# Editing a minibinder against DNA primase

The target is DNA primase from Alphaproteobacteria, possibly a single domain of it.

Target sequence: MTTDTLPARHIYFVAVNAACLANLPRLLAAWLPDGRRIGREWVARNPTRADRRPGSFKINLATGRWADFATGDSGGDPVSLYAYLNGVSQGEAARELIETWGMK

Starting binder sequence: GALSAAERERLRRDGLKFRFTIRQLARYARASLGQDIDVDDYTGFDLENLDPEAFRRRARDAFERLKRRFRDDPDFVRTIDARYRSFLRLIA

The two are predicted to dock like this:
């Protein structure tokens, strides 16, 4: 049985994602301010495209999973959401979440 | 006087929120208009020597520069305005 050490990068993303989940409504109010909470989701326009119709972009507040139901773009966690919204790598997204948004 | 450590950290975070907002506009412009906005052209001023009011003036001027550049696209001008107002709420 081969014993593998988890990459430091993997543990890092788990920690940042957990911090984001604990703060997600506040973060989404800042990132997607034209959106609002509807039930268990944050519902907004997708700011990365000319989205003139409400309700196509949704983020599950409990899990951080997100999707654009008009384009099929999706992801599984808040780090991937931040990376998507900003057009940056997930490594850069995690760094910014720690430094700018206080997600340790 | 000089900013306290807490005030300097607040200004640094506000500067990063400003950069975040300009990046959102840049992504919109690329995806929707085929236009490239160089984020550093609008956010590249030095925060270390600014007080919060000077920072807010510089940020406002950047959004005004964007509106002038894109003045022939009134939908995008409205988007820039909406993002500016949202940014002001974010740093209030």
């Amino acid at each position: 049985m081969t014993t593998d050490t988890l990459p430091a990068r993997h543990i890092y993303f788990v920690a940042v994602n957990a911090a984001c989940l604990a703060n997600l409504p506040r973060l989404l109010a800042a990132w997607l301010p034209d959106g609002r909470r509807i039930g268990r989701e944050w519902v907004a326009r997708n700011p990365t495209r000319a989205d003139r119709r409400p309700g196509s972009f949704k983020i599950n507040l409990a899990t951080g999973r997100w999707a654009d139901f008009a384009t099929g773009d999706s992801g599984g966690d808040p780090v991937s959401l931040y990376a998507y919204l900003n057009g940056v790598s997930q490594g850069e997204a995690a760094r910014e979440l720690i430094e700018t948004w206080g997600m340790k | 006087g000089a900013l306290s450590a807490a005030e300097r950290e607040r200004l640094r975070r506000d500067g990063l929120k400003f950069r975040f907002t300009i990046r959102q506009l840049a992504r919109y412009a690329r995806a929707s208009l085929g236009q490239d906005i160089d984020v550093d052209d609008y956010t590249g001023f030095d925060l270390e020597n600014l007080d919060p009011e000077a920072f807010r003036r510089r940020a406002r001027d950047a959004f005004e520069r964007l509106k002038r550049r894109f003045r022939d696209d009134p939908d995008f001008v409205r988007t820039i305005d909406a993002r500016y107002r949202s940014f002001l709420r974010l740093i209030a």

All structures and binding outcomes here are predicted by computer, not measured in a laboratory.

## Trial 1: F20→H + R27→N + S86→W

On binder helix 1, F20 nestles among target W31, Y82, N86 and W101, while R27 touches target T48 and N86 and hydrogen-bonds to the Y84 backbone. On helix 4, S86 meets target P33. What happens with a more polar ring, a short amide and a bulky tryptophan in their places?

Result: The variant is less likely to bind, by the model, and the starting sequence remains the working design. No reliable bound structure emerges, so the loss cannot be traced to a particular edit.

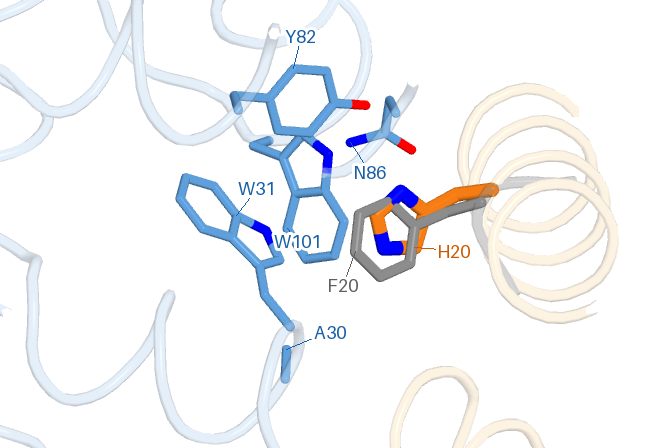
F20→H beside target W31, Y82, N86 and W101, with the old side chain gray, the new one orange and target residues blue. These views use one predicted model apiece and draw its polar contacts as dashes; the text goes by what most predictions agree on, which may be fewer bonds.

## Trial 2: R12→A + L16→A + R27→E

Along binder helix 1, R12 hydrogen-bonds to the backbone of target E99, L16 rests against target T100, and R27 reaches the backbone of target Y84. How do two truncations and a charge reversal fare?

Result: Predicted affinity decreases, and the edits are dropped. The binder's placement becomes uncertain. Alanine offers less surface than leucine, and glutamate cannot donate hydrogen bonds as arginine does; either could contribute.

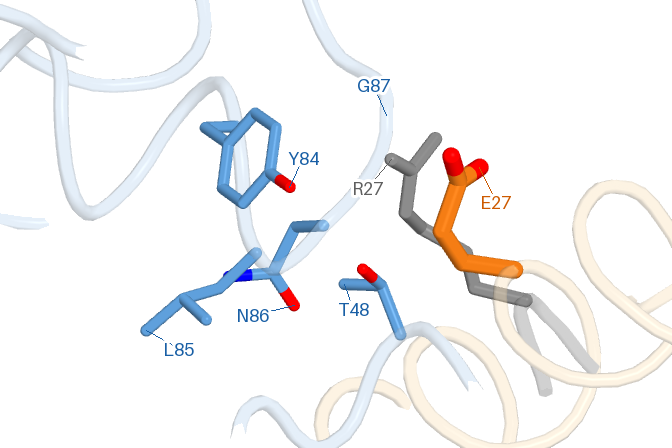
R27→E near target T48, Y84, L85 and N86.

## Trial 3: E9→S + Q24→N

Also on helix 1, binder E9 only grazes target E99, whereas Q24 lies against target L85 and hydrogen-bonds to its backbone. What if both side chains shorten but stay polar?

Result: This is expected to be a weaker binder and is set aside. The model cannot place it with confidence. Asparagine, a carbon shorter than glutamine, may fall short of target L85, though that edit is not tested alone.

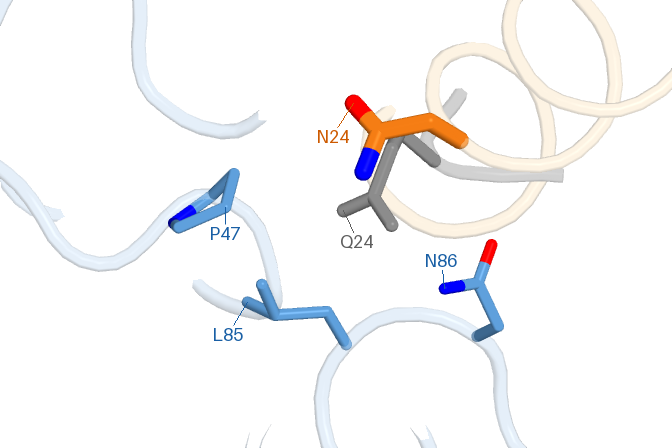
Q24→N with target P47, L85 and N86.

## Trial 4: R12→K

Binder R12 hydrogen-bonds to the backbone of target E99. Lysine keeps the positive charge on a smaller end group. Does the difference matter?

Result: Predicted affinity is about the same, and the working design keeps R12. Lysine finds no lasting contact with the target, which suggests that this backbone bond contributes little.

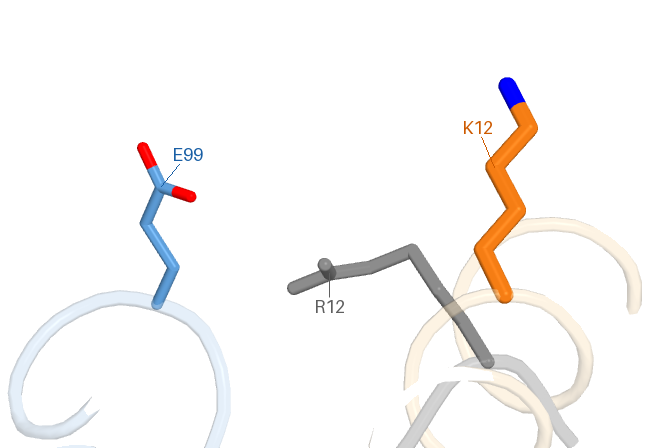
R12→K next to target E99.

## Trial 5: Y28→L + D75→Q

Binder Y28, on helix 1, brushes target P47, R49 and A50. Binder D75, on helix 4, forms a salt bridge with target R52. What follows from removing the ring and neutralizing the acid?

Result: By the model, the variant is less likely to bind, so neither edit is kept. With no dependable structure to inspect, the missing salt bridge and the smaller side chain at 28 are both plausible causes.

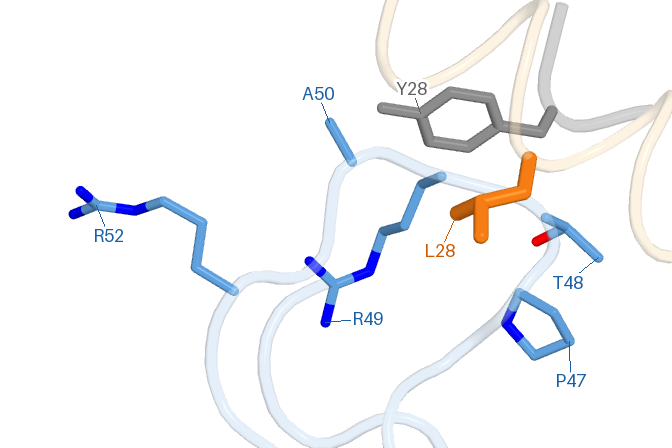
Y28→L alongside target P47, R49, A50 and R52.

## Trial 6: R12→Y + R23→T + Q24→S

Binder R23, on helix 1, hydrogen-bonds to target N86 and pairs its charge with target E96. Binder R12 and Q24 bond to the target backbone at E99 and L85, respectively. How do hydroxyl-bearing side chains do in these places?

Result: Predicted affinity decreases, leaving the working design unchanged. No clear binding arrangement is found. Threonine and serine are probably too short to reproduce the old contacts, and threonine cannot form a salt bridge, but their effects are not separated.

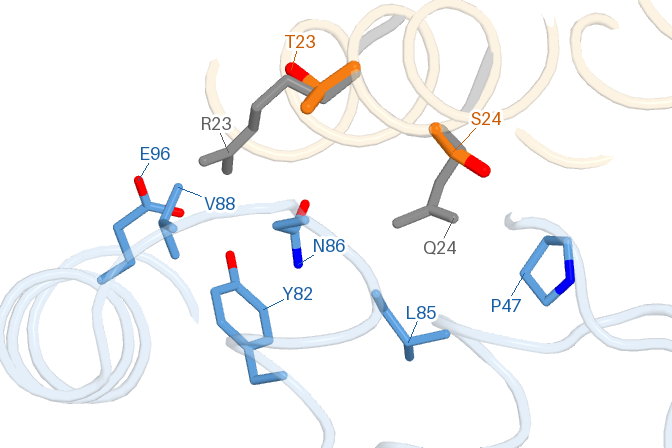
R23→T + Q24→S, laid onto the earlier design's pose, near target L85, N86 and E96.

## Trial 7: Q24→M

Binder Q24 touches target L85 and hydrogen-bonds to its backbone. Methionine has similar reach but is largely nonpolar. Which chemistry does this spot prefer?

Result: Predicted affinity increases greatly, and M24 enters the working design. It lies against target P47 as well as L85, and binder R13 gains a hydrogen bond to the backbone of target E99. Proline and leucine offer hydrocarbon surfaces, so covering them with a flexible nonpolar chain probably outweighs the lost amide bond.

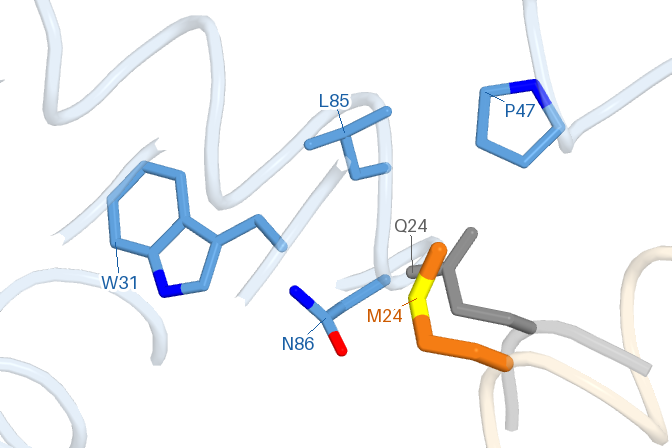
Q24→M among target W31, P47, L85 and N86.

## Trial 8: F20→Y + R27→L

Binder F20 still sits among target W31, Y82, N86 and W101. Binder R27 now bonds to the backbones of target Y84 and L85 and touches N86. What comes of adding a hydroxyl to the ring and replacing the arginine with leucine?

Result: The variant is far less likely to bind, by the model, and is discarded. Its position on the target is unresolved. Leucine cannot supply arginine's hydrogen bonds, and the hydroxyl may crowd the target's aromatic cluster; either or both could be responsible.

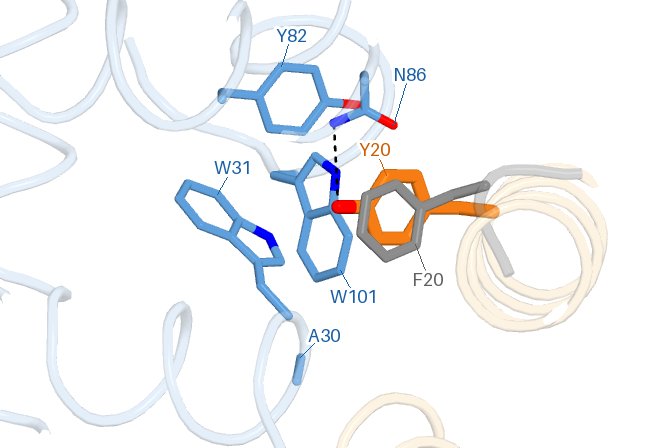
F20→Y facing target W31, Y82, N86 and W101.

## Trial 9: K17→T + F20→W + S32→E

On binder helix 1, K17 skims target T100 and W101, F20 occupies the aromatic cluster, and S32 hydrogen-bonds to the backbones of target R49 and A50. How does the interface respond to a threonine, a larger ring and an acid?

Result: This is expected to be a weaker binder, so the working design stands. Binder W20 keeps the aromatic contacts and hydrogen-bonds to target N86, E32 bonds to the target D51 backbone and forms a salt bridge with R52, and T17 hardly reaches target T100. However, binder M24, R27 and S86 lose contacts with target L85, Y84 and P33, respectively. The new interactions may come at the expense of the surrounding fit.

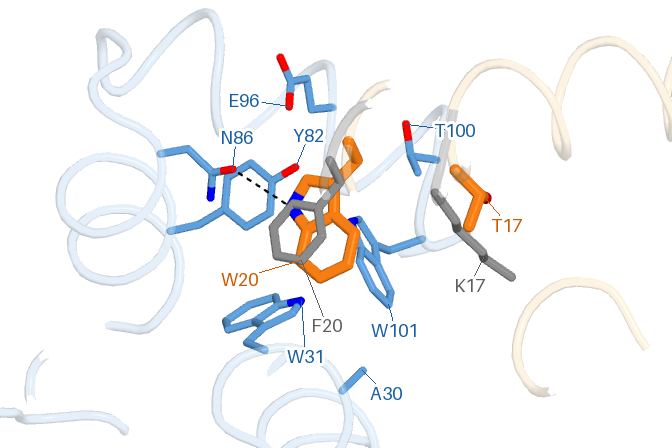
F20→W + K17→T with target W31, Y82, N86, T100 and W101.

## Trial 10: E53→A

Binder E53 lies on helix 3 and has no consistent contact with the target. Does trading its charge for a small, helix-friendly residue affect binding?

Result: Predicted affinity is essentially unchanged, and E53 stays. Alanine also remains clear of the target, consistent with a position outside the interface.

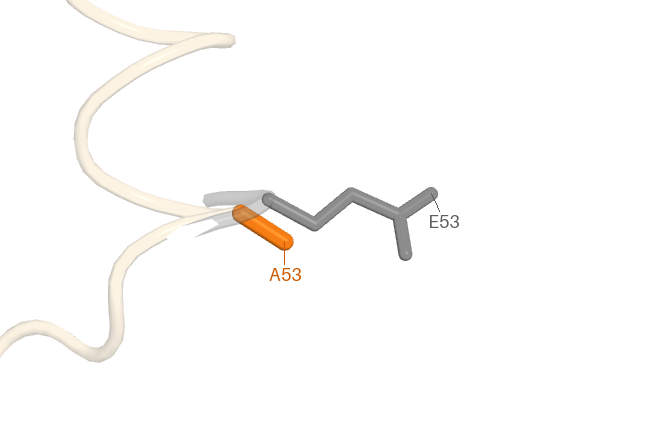
E53→A, with no target residue close enough to draw.

## Trial 11: G1→S

Binder G1 begins the chain in a loop, without a stable partner on the target. What does the less flexible serine do here?

Result: The variant is about as likely to bind, by the model, and is not adopted. Serine finds no partner either. The bond from binder R13 to the target E99 backbone disappears, apparently at little cost.

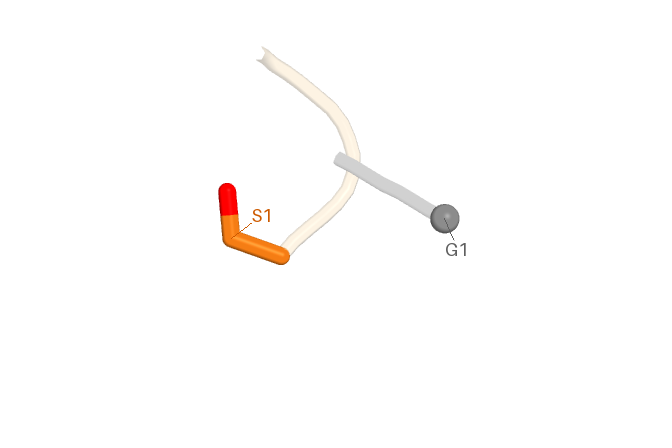
G1→S, with the old binder laid onto the new pose and no target residue near enough to show.

## Trial 12: R13→K + F20→L

Binder R13, on helix 1, hydrogen-bonds to the backbones of target E99 and T100, while F20 meets the aromatic cluster. These edits preserve positive charge and hydrophobicity, respectively. How does binding respond?

Result: Predicted affinity decreases sharply, and both edits are dropped. Binder K13 loses steady contact, and L20 only grazes target N86. Binder Y28 and D75 pick up contacts with the target loop from R49 to R52, while R27 loses its bond to target L85. A likely cause of the decline is that leucine cannot replace a flat ring among the target's aromatics, although K13 may share the blame.

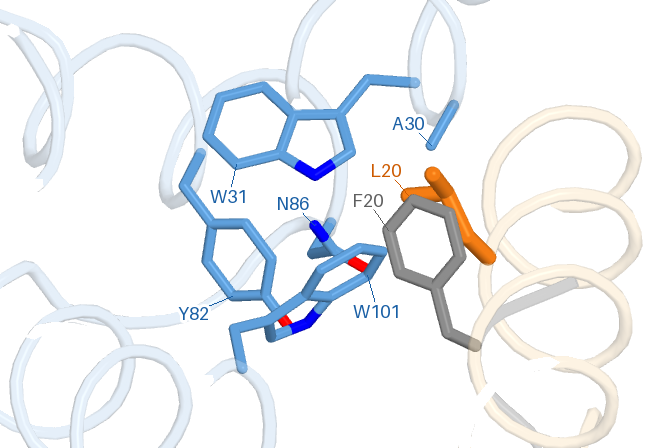
F20→L beside target W31, Y82, N86 and W101.

## Trial 13: R27→M

Binder R27 bonds to the backbones of target Y84 and L85 and leans on N86. Methionine is also long and flexible, but uncharged. How does it fare here?

Result: This is expected to be a much weaker binder, and R27 stays. The model finds no convincing complex. As a lone edit, it shows that the position matters, probably because arginine donates hydrogen bonds to backbone carbonyls near the end of a target helix, which methionine cannot do.

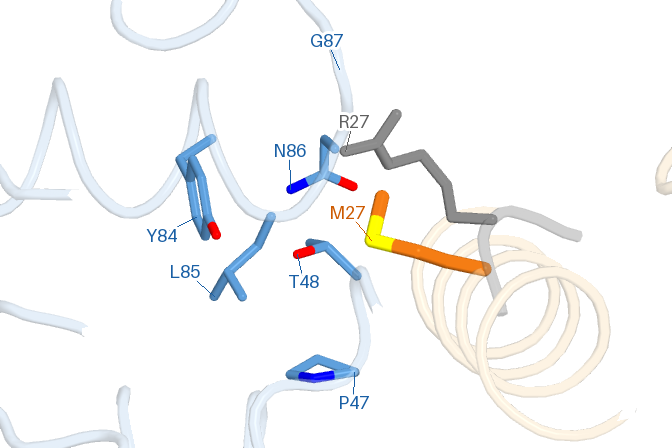
R27→M near target T48, Y84, L85 and N86.

## Trial 14: F20→H + T79→I + R83→Y

Binder F20 lies in the aromatic cluster. On helix 4, T79 has no regular target contact, while R83 touches target P33 and bonds to the W31 backbone. What happens when histidine at 20 accompanies a more hydrophobic helix 4?

Result: Predicted affinity increases, and all three edits join the working design. Binder H20 keeps the aromatic contacts and hydrogen-bonds to target N86. Binder I79 meets target R45, and Y83 retains the backbone bond while lying against target W31 and P33. Elsewhere, binder Y28 engages target D34 and P47, and A82 reaches target P33, though R27 and S32 give up some contacts.

Broader packing by helix 4 may explain the gain, but no edit is isolated. F20→H also appears in the unfavorable trial 1, a reminder that a combined outcome is not a verdict on each edit.

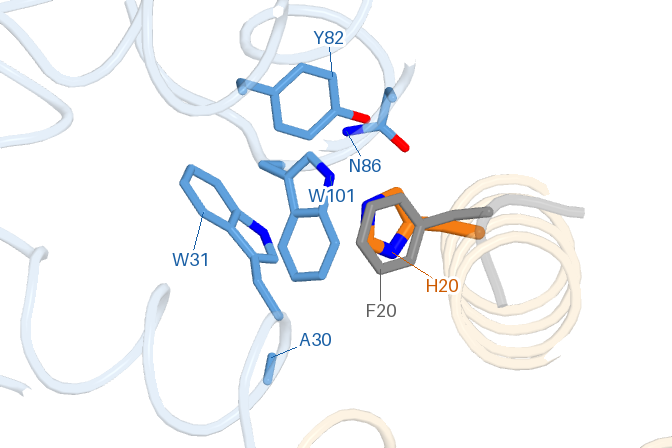
F20→H among target W31, Y82, N86 and W101.

## Trial 15: R27→N + I79→D

Binder R27 now bonds to the backbones of target L85 and N86, and I79 rests against target R45. What do a short amide at 27 and an acid near the target's arginine bring?

Result: By the model, the variant is much less likely to bind, and it is set aside. No trustworthy structure shows whether a salt bridge forms. Given trial 13, losing R27 could be explanation enough, though removing the isoleucine may add to it.

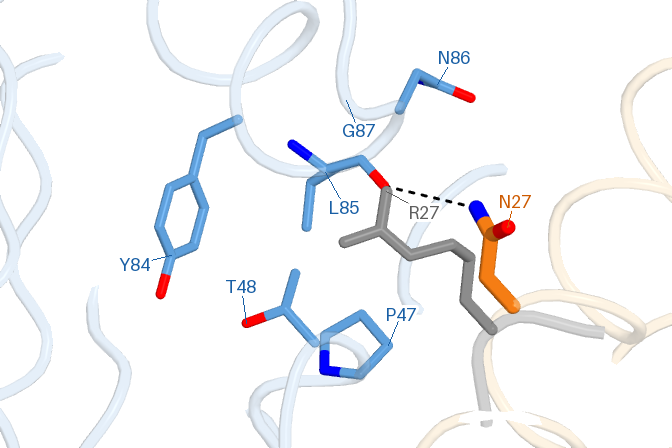
R27→N alongside target Y84, L85, N86 and G87.

## Trial 16: K17→Q + D72→G

Binder K17 now lies against target T100 and W101. Binder D72 sits in a loop with no persistent target contact. What is the effect of removing both charges?

Result: This is expected to be a stronger binder and becomes the working design. Binder Q17 stays against target W101 and hydrogen-bonds to the T100 backbone, while binder R13 loses its bond to target E99. The new amide bond may help. G72 makes no steady contact, but could contribute by easing the loop's turn.

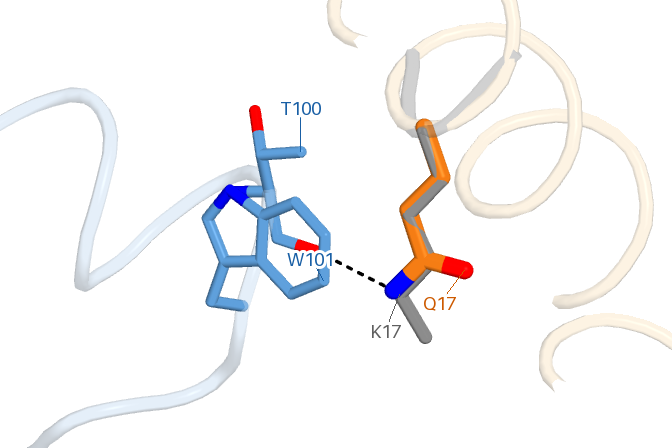
K17→Q next to target T100 and W101.

## Trial 17: L90→F

Binder L90, on helix 4, fits against target A30 and W101. How does this nonpolar patch receive a larger, aromatic side chain?

Result: Predicted affinity decreases steeply, so L90 is retained. The ring touches target R26 and W101 but leaves A30. Binder H20 loses target W31, and binder R12 and L16 lose contacts with target E99. These distant changes suggest that the extra bulk shifts the binder's seating.

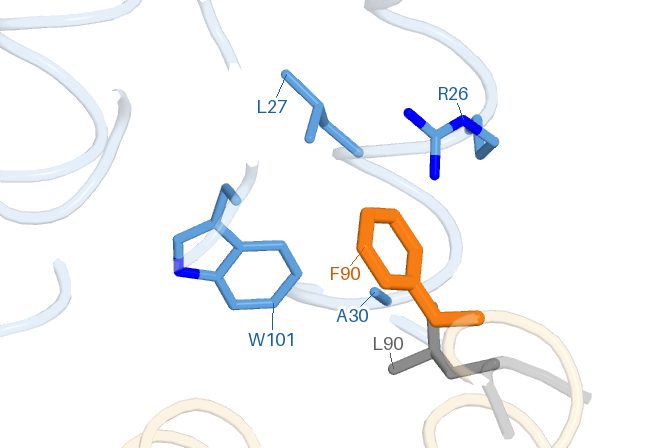
L90→F with target R26, L27, A30 and W101.

## Trial 18: H20→Q + M24→Q

Binder H20 contacts the aromatic cluster and bonds to target N86, while M24 covers target P47 and L85. What if both become glutamine, which can donate and accept hydrogen bonds?

Result: This is expected to be a far weaker binder and is not kept. Binder Q20 hydrogen-bonds to target Y82, E96, T100 and W101, but Q24 makes only glancing contacts, away from target P47 and L85. Binder R12, Y28 and Y83 also lose interactions. The new bonds, which compete with water, probably cannot repay the lost ring and nonpolar packing.

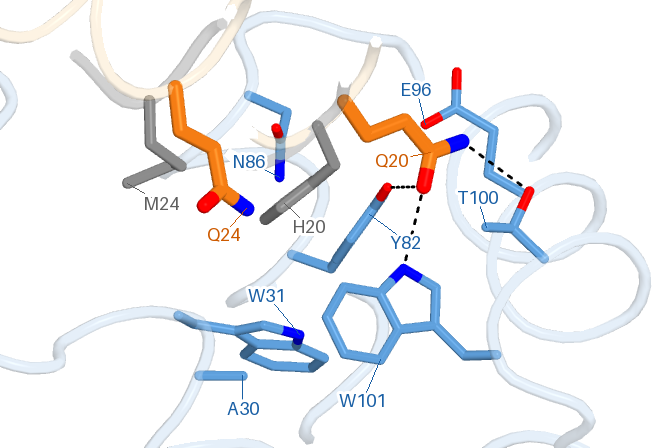
H20→Q + M24→Q near target W31, Y82, N86, E96, T100 and W101.

## Trial 19: S32→A + A82→R

Binder S32 now only brushes target R49, A50 and D51, while A82, on helix 4, sits against target P33. What happens when the first loses its hydroxyl and the second becomes long and charged?

Result: Predicted affinity decreases greatly, and the working design stands. Binder A32 touches target A50, and R82 contacts target D34 instead of P33. Binder R23 and R27 gain contacts, but D75 loses a salt bridge with target R45, and I79 parts from target D34. The arginine may disturb the fit of helix 4, though S32→A cannot be excluded.

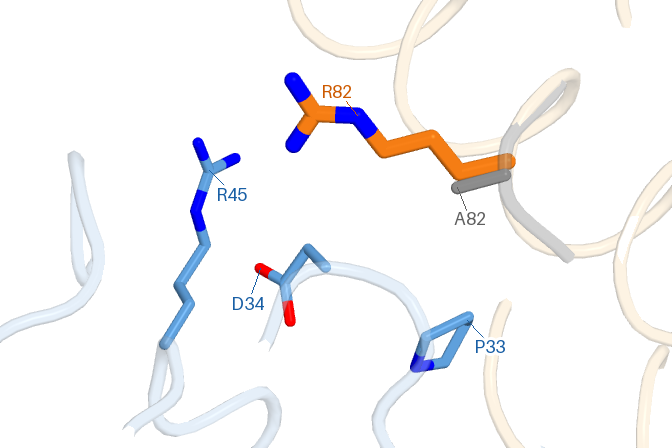
A82→R beside target P33, D34 and R45.

## What the target wants from a binder

The best design comes from trial 16 and carries K17→Q + F20→H + Q24→M + D72→G + T79→I + R83→Y. It is expected to be a much stronger binder than the starting design, and its interface is modelled with confidence.

Final binder sequence: GALSAAERERLRRDGLQFRHTIRMLARYARASLGQDIDVDDYTGFDLENLDPEAFRRRARDAFERLKRRFRGDPDFVRIIDAYYRSFLRLIA

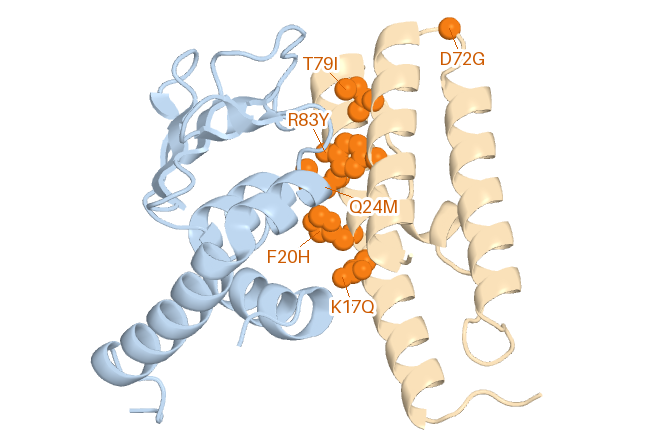
The final complex, with the target pale blue, the binder pale orange and side chains that differ from the start as orange spheres.

The predictions favor an interface carried by binder helices 1 and 4. Single edits give the clearest evidence: a flexible nonpolar methionine at 24 for target P47 and L85, arginine at 27 for the target backbone around L85, and leucine rather than phenylalanine at 90 for target A30 and W101.

Combined edits point less firmly to a compact ring, histidine or phenylalanine, at binder position 20 among target W31, Y82 and W101. Around it, the favored design has glutamine at 17 for the target T100 backbone, arginine at 23 for target N86 and E96, and tyrosine at 28 for target D34 and P47. On helix 4, an acid at 75 pairs with target R45 and R52, while isoleucine at 79, a small residue at 82 and tyrosine at 83 cover the target around W31, P33 and D34.

The predictions argue against replacing binder R27, returning an amide to 24, or adding bulk at 90 and probably 82. Edits away from the interface, at 1 and 53, change little, and new polar contacts are no guarantee of higher predicted affinity when existing packing is lost.